Scientist: The binder is a nanobody, and the target is a carrier domain-containing protein from Pirellulaceae.

Target: MNSSEKITEIFAAVFQDLNDERPEEQQLEFDASTPLVGSRSSLDSIEMVTLLVNLETSLSESFGRPIRLSDEKAMSETRSPFKNIATLVAFATKVVETSNDD

Starting nanobody: QVQLVESGGGLVQAGGSLRLSCAASGRTDNILAMGWFRQAPGKERESVAAIRVSDGSTHYADSVKGRFTISRDNSKNTVYLQMNSLKPEDTAVYYCAALALIDEDDYWFLLYWGQGTQVTVSS

How does it sit?

Colleague: Every structure and effect here is predicted, with no binding measurements involved. Numbering is sequential along each chain. The binder's CDR3 lies across target helices and loops: Leu99 and Leu111 meet the helix bearing Met48, Val49, Leu52 and Val53, while Tyr107 through Leu110 cover the target's Val37 and parts of the stretch from Ser70 to Lys83. In CDR2, Arg52 forms a salt bridge with target Asp44. Each mutant is compared with its parent, the best design so far.

Scientist: Is the mutant with arginine 52 to asparagine, leucine 110 to valine and leucine 111 to phenylalanine an improvement?

Colleague: No, it's a large predicted step backward, with no reliable pose. Asparagine cannot keep the salt bridge, and phenylalanine may crowd target Leu52 and Val53, but the three effects can't be separated.

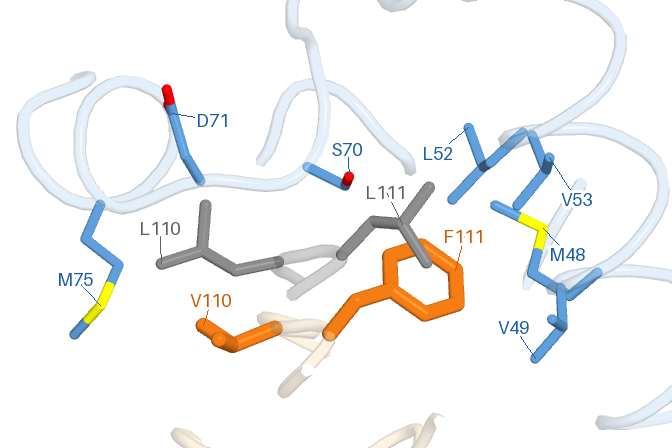
Leucine 110 to valine and leucine 111 to phenylalanine near target Leu52, Val53 and Met75, with old side chains gray, new ones orange and target residues blue. Here and below, any dashes link polar atoms that lie close in one sampled model; only those that persist from model to model count as bonds in the text.

Scientist: What would you expect from serine 57 to tyrosine, tyrosine 107 to phenylalanine and tyrosine 112 to asparagine?

Colleague: Expect roughly unchanged binding. Positions 57 and 112 only graze the target. Phe107 stays against target Val37, and its backbone hydrogen bond moves from Phe82 to Ser80.

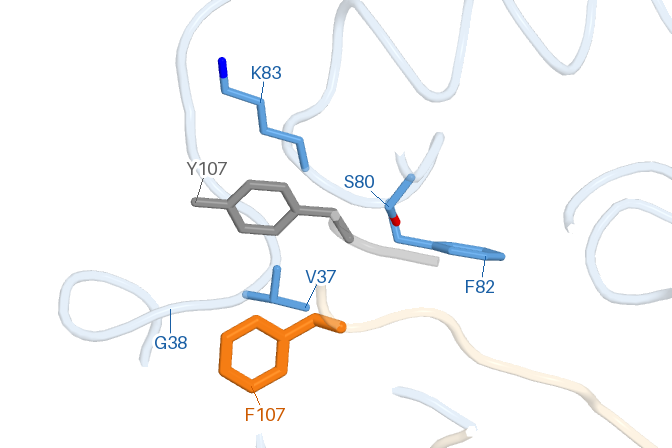
Tyrosine 107 to phenylalanine near target Val37, Ser80 and Phe82.

Scientist: Does tyrosine 112 to threonine represent an improvement?

Colleague: No, predicted binding is neither better nor worse. The tyrosine only brushes target Glu72, so losing that contact apparently costs little.

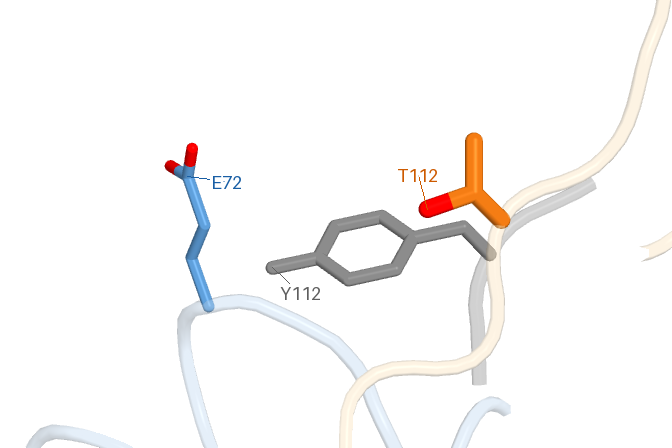
Tyrosine 112 to threonine near target Glu72.

Scientist: Is weaker binding predicted with tyrosine 107 to lysine?

Colleague: No, comparable binding is predicted. Lysine gives up the contacts with target Phe82 and Lys83 but still reaches Val37 and Ser80. Its long carbon chain may partly stand in for the ring.

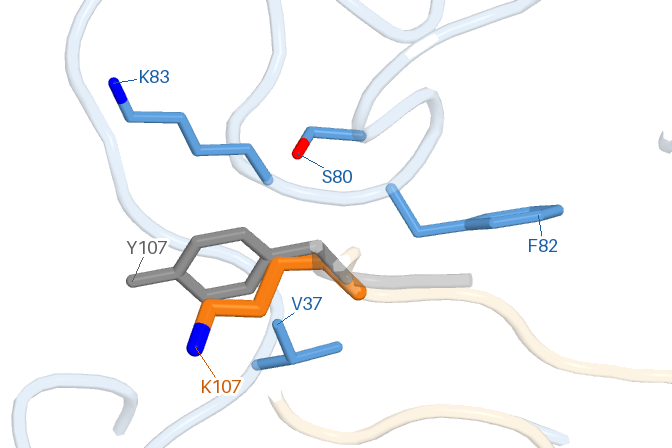
Tyrosine 107 to lysine near target Val37, Ser80, Phe82 and Lys83.

Scientist: If I drop the mutant with leucine 99 to proline, leucine 111 to arginine and tyrosine 112 to lysine, do I miss a better binder?

Colleague: No, predicted binding declines sharply, and no dependable pose emerges. Both leucines rest on the target's hydrophobic helix face, where a charge or a backbone-constraining proline probably fits badly.

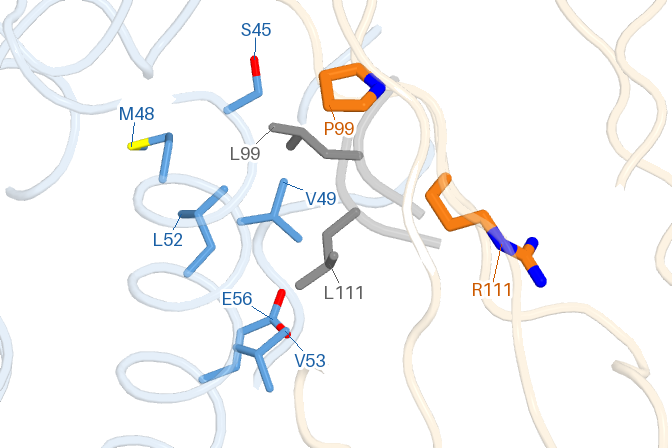
Leucine 99 to proline and leucine 111 to arginine near target Met48, Val49, Leu52 and Val53.

Scientist: Does tryptophan 108 to isoleucine with phenylalanine 109 to tyrosine improve on the parent?

Colleague: Yes, a predicted improvement, so this becomes the parent. Ile108 keeps target Met75 and Pro81 while losing Ser76, and Tyr109 keeps Val37 and Phe82. The contacts don't explain the gain, though a large ring seems unnecessary at 108.

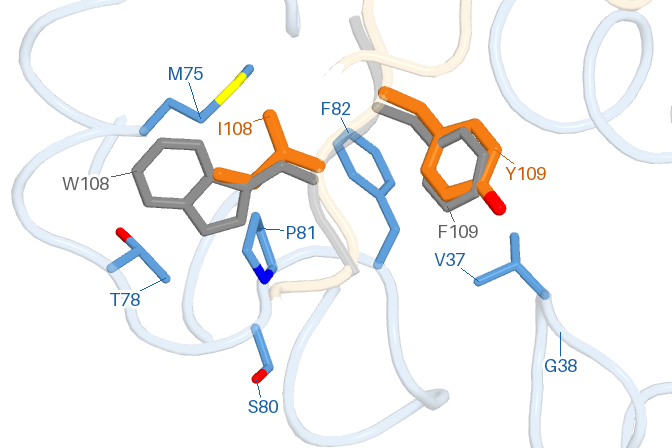
Tryptophan 108 to isoleucine and phenylalanine 109 to tyrosine near target Val37, Met75, Pro81 and Phe82.

Scientist: What would you expect from arginine 52 to leucine, tyrosine 107 to lysine and tyrosine 109 to tryptophan?

Colleague: Much weaker binding is predicted, and the pose becomes uncertain. Lys107 is tolerated alone in the starting design, so suspicion falls on losing the bridge to target Asp44, or on tryptophan's bulk against Val37 and Phe82.

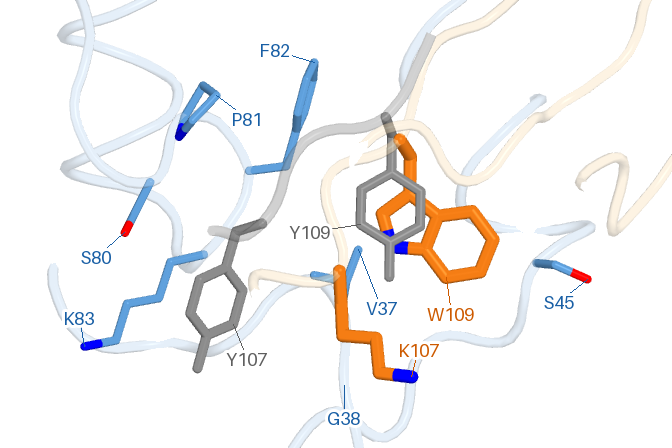
Tyrosine 107 to lysine and tyrosine 109 to tryptophan, laid onto the parent's pose near target Val37 and Phe82.

Scientist: Does leucine 110 to arginine represent an improvement?

Colleague: Yes, predicted binding improves, and Arg110 is carried forward. Leucine lies against target Ser70 and Met75. Arginine keeps Ser70 and forms a salt bridge with Glu72, a charge pairing that plausibly drives the gain. The binder's Tyr109 also picks up target Met48 and a hydrogen bond to the Leu36 backbone.

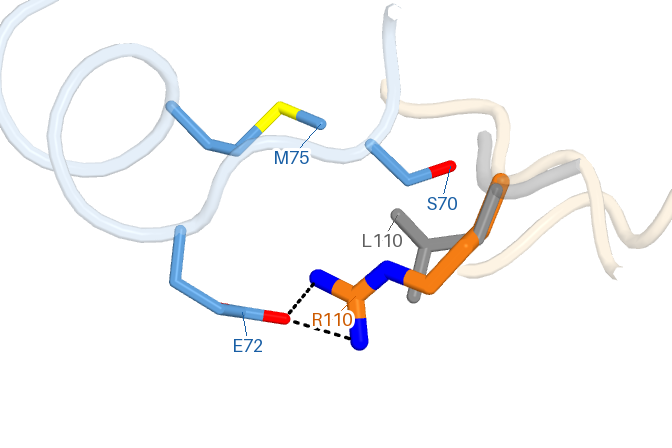
Leucine 110 to arginine near target Ser70, Glu72 and Met75.

Scientist: Would weaker binding be expected with threonine 58 to asparagine, tyrosine 107 to phenylalanine and tyrosine 109 to methionine?

Colleague: No, better binding is predicted, and all three pass into the parent. Position 58 stays marginal, while Phe107 adds side-chain packing against target Phe82. Met109 loses the hydrogen bond to Leu36 but keeps Val37, Met48 and Phe82. A flexible, nonpolar chain may suit that patch, although no single substitution can take the credit.

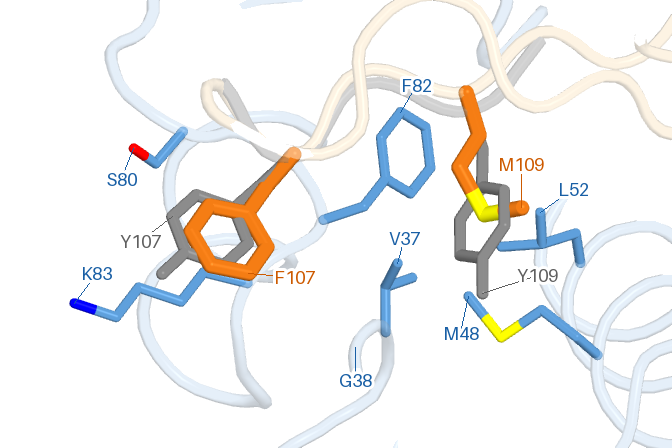
Tyrosine 107 to phenylalanine and tyrosine 109 to methionine near target Val37, Met48 and Phe82.

Scientist: Would skipping leucine 101 to tyrosine with leucine 111 to serine mean missing a better binder?

Colleague: No, predicted binding falls steeply, leaving no trustworthy pose. Leu101 hardly meets the target, so the likelier cause is small, polar serine leaving target Leu52 and Val53 uncovered.

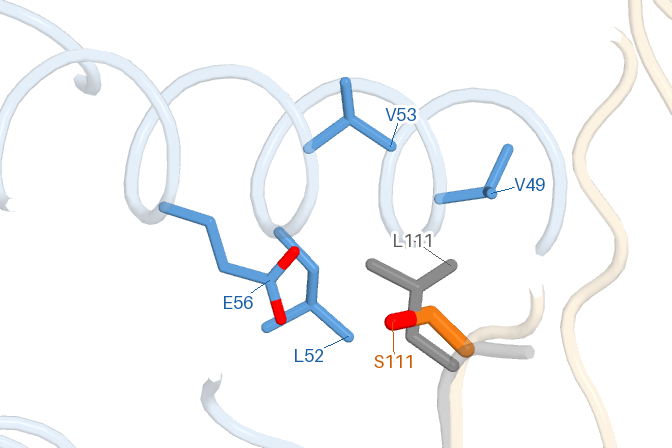
Leucine 111 to serine near target Val49, Leu52 and Val53.

Scientist: Is aspartate 106 to tyrosine an improvement?

Colleague: No, it's predicted to be on par. Either side chain only skims target Ser80 and Pro81, so their chemistry probably matters little.

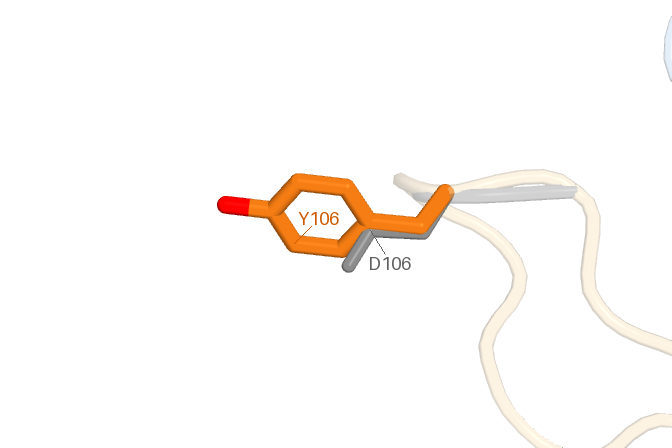
Aspartate 106 to tyrosine, with no target residue close enough to be drawn.

Scientist: What would you expect from leucine 32 to methionine, alanine 50 to threonine and methionine 109 to tryptophan?

Colleague: The predicted result is weaker binding. Positions 32 and 50 keep their respective contacts with target Ser45 and Ile46, but Trp109 loses Met48. The rigid double ring may fit less closely than methionine.

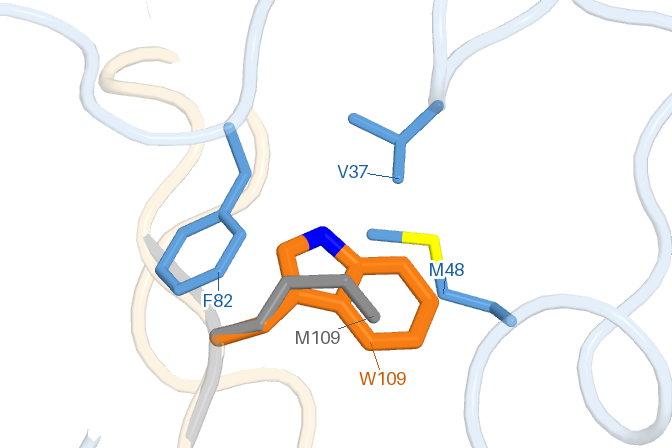
Methionine 109 to tryptophan near target Val37, Met48 and Phe82.

Scientist: Do leucine 99 to glutamine, aspartate 106 to asparagine and arginine 110 to glutamine together represent an improvement?

Colleague: No, a large predicted regression. Neutral Gln110 loses the bridge to target Glu72. Gln99 still touches Met48 and Val49, but sets a polar amide against nonpolar side chains. Both plausibly hurt, while position 106 stays peripheral.

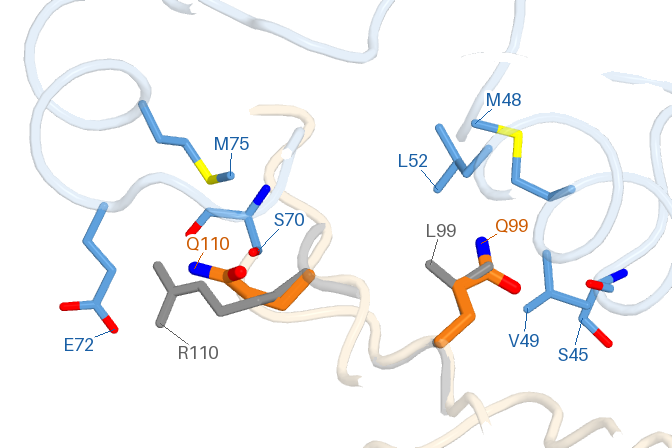
Leucine 99 to glutamine and arginine 110 to glutamine near target Met48, Val49 and Glu72.

Scientist: Is weaker binding predicted with methionine 109 to phenylalanine and leucine 111 to isoleucine?

Colleague: Yes, much weaker binding is predicted. Phe109 loses target Met48, Ile111 trades Val53 for Ser70, and the binder's Trp113 loses its hydrogen bond to target Glu56. Both substitutions remain hydrophobic, which suggests that shape matters too.

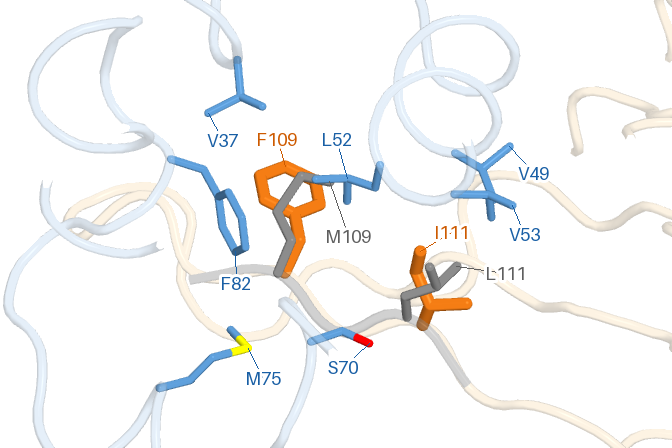
Methionine 109 to phenylalanine and leucine 111 to isoleucine near target Val37, Leu52, Val53 and Phe82.

Scientist: Suppose I leave out alanine 33 to methionine with leucine 101 to glutamate and leucine 111 to proline. Do I lose a better binder?

Colleague: No, predicted binding is far poorer. Met33 touches more of the target helix, and Glu101 makes no lasting contact. Pro111 leaves target Val53 for Ser70, Met75 and Phe82, while some contacts from the binder's CDR1 and CDR2 are lost. The new contacts may reflect a displaced binder.

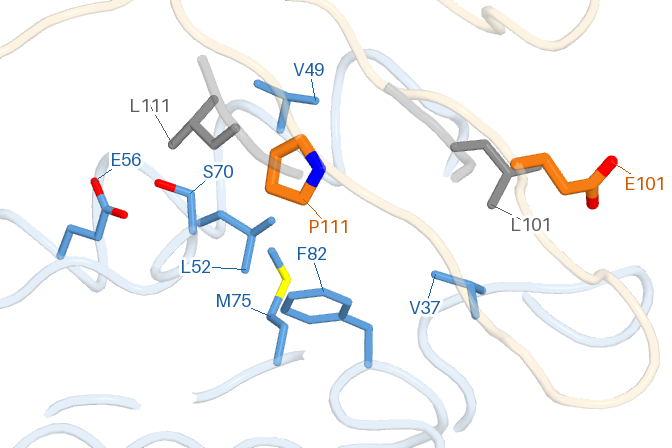
Leucine 101 to glutamate and leucine 111 to proline near target Val37, Leu52, Met75 and Phe82.

Scientist: Is phenylalanine 107 to valine an improvement?

Colleague: No, it's a predicted step backward. Valine touches the same target residues and keeps the backbone bond to Phe82, so the contacts don't explain it. Since lysine is tolerated in the starting design, length may matter more than aromaticity.

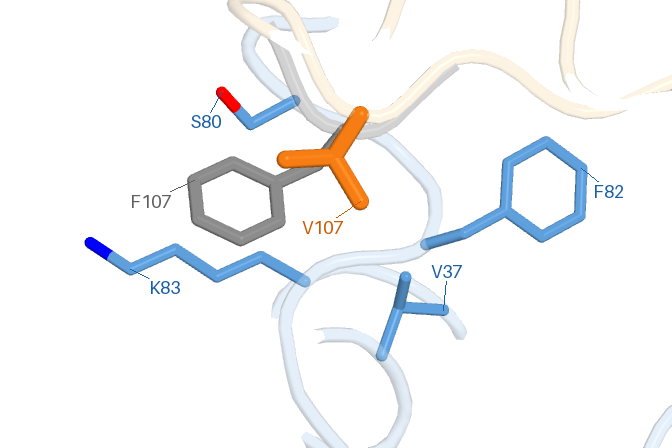
Phenylalanine 107 to valine near target Val37, Ser80, Phe82 and Lys83.

Scientist: What would you expect from methionine 109 to proline with arginine 110 to leucine?

Colleague: Much weaker binding is expected. Pro109 leaves target Val37 and Met48, touching Met75 and Phe82 instead. Leu110 meets more target residues but cannot form the salt bridge, and the binder's Leu111 slips off target Val53.

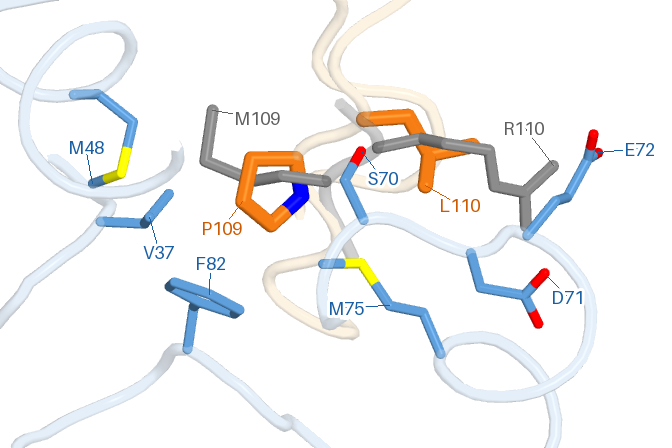
Methionine 109 to proline and arginine 110 to leucine near target Val37, Met48, Glu72 and Phe82.

Scientist: Does arginine 110 to leucine alone represent an improvement?

Colleague: No, a predicted regression. Leucine touches target Ser70, Glu72 and Met75, but that packing apparently cannot replace the charge pair. The loss is smaller than with Pro109 alongside, suggesting that proline adds its own penalty.

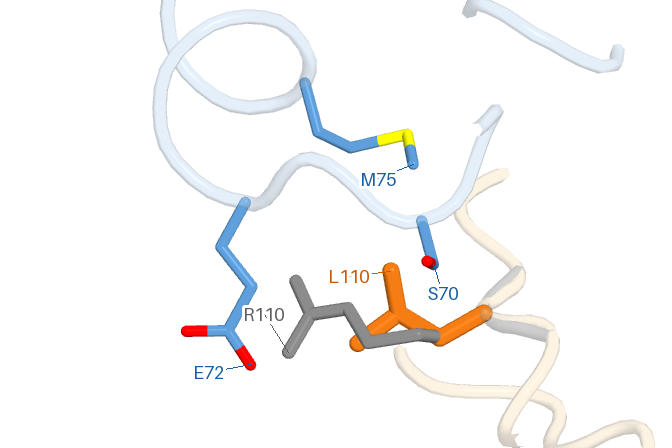
Arginine 110 to leucine near target Ser70, Glu72 and Met75.

Scientist: Which design is best overall?

Colleague: The parent carrying Asn58, Phe107, Ile108, Met109 and Arg110. It is predicted to bind far better than the start, with a confidently modelled interface.

Final nanobody: QVQLVESGGGLVQAGGSLRLSCAASGRTDNILAMGWFRQAPGKERESVAAIRVSDGSNHYADSVKGRFTISRDNSKNTVYLQMNSLKPEDTAVYYCAALALIDEDDFIMRLYWGQGTQVTVSS

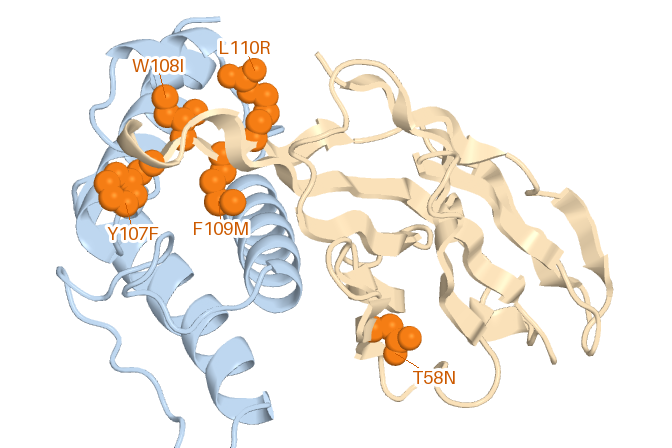
The whole final complex, with the target pale blue, the binder pale orange and side chains that differ from the start as orange spheres.

Scientist: So what does this target want from a binder?

Colleague: The predictions favor a closely fitted hydrophobic CDR3 flanked by charge pairs. Leu99 covers target Met48 and Val49, Leu111 covers Leu52 and Val53, and flexible Met109 spans Val37, Met48 and Phe82. Position 107 suits a long or aromatic side chain beside Val37, and isoleucine suffices at 108 against Met75 and Pro81. The clearest preference is Arg110 opposite target Glu72. Arg52 opposite target Asp44 also looks worth keeping, while binder positions 57, 106 and 112 appear permissive.

The predictions argue against neutral residues at 110, valine at 107, and tryptophan or proline at 109. They also favor leaving Leu99 and Leu111 alone: every mutant replacing either fares far worse, though always alongside other substitutions.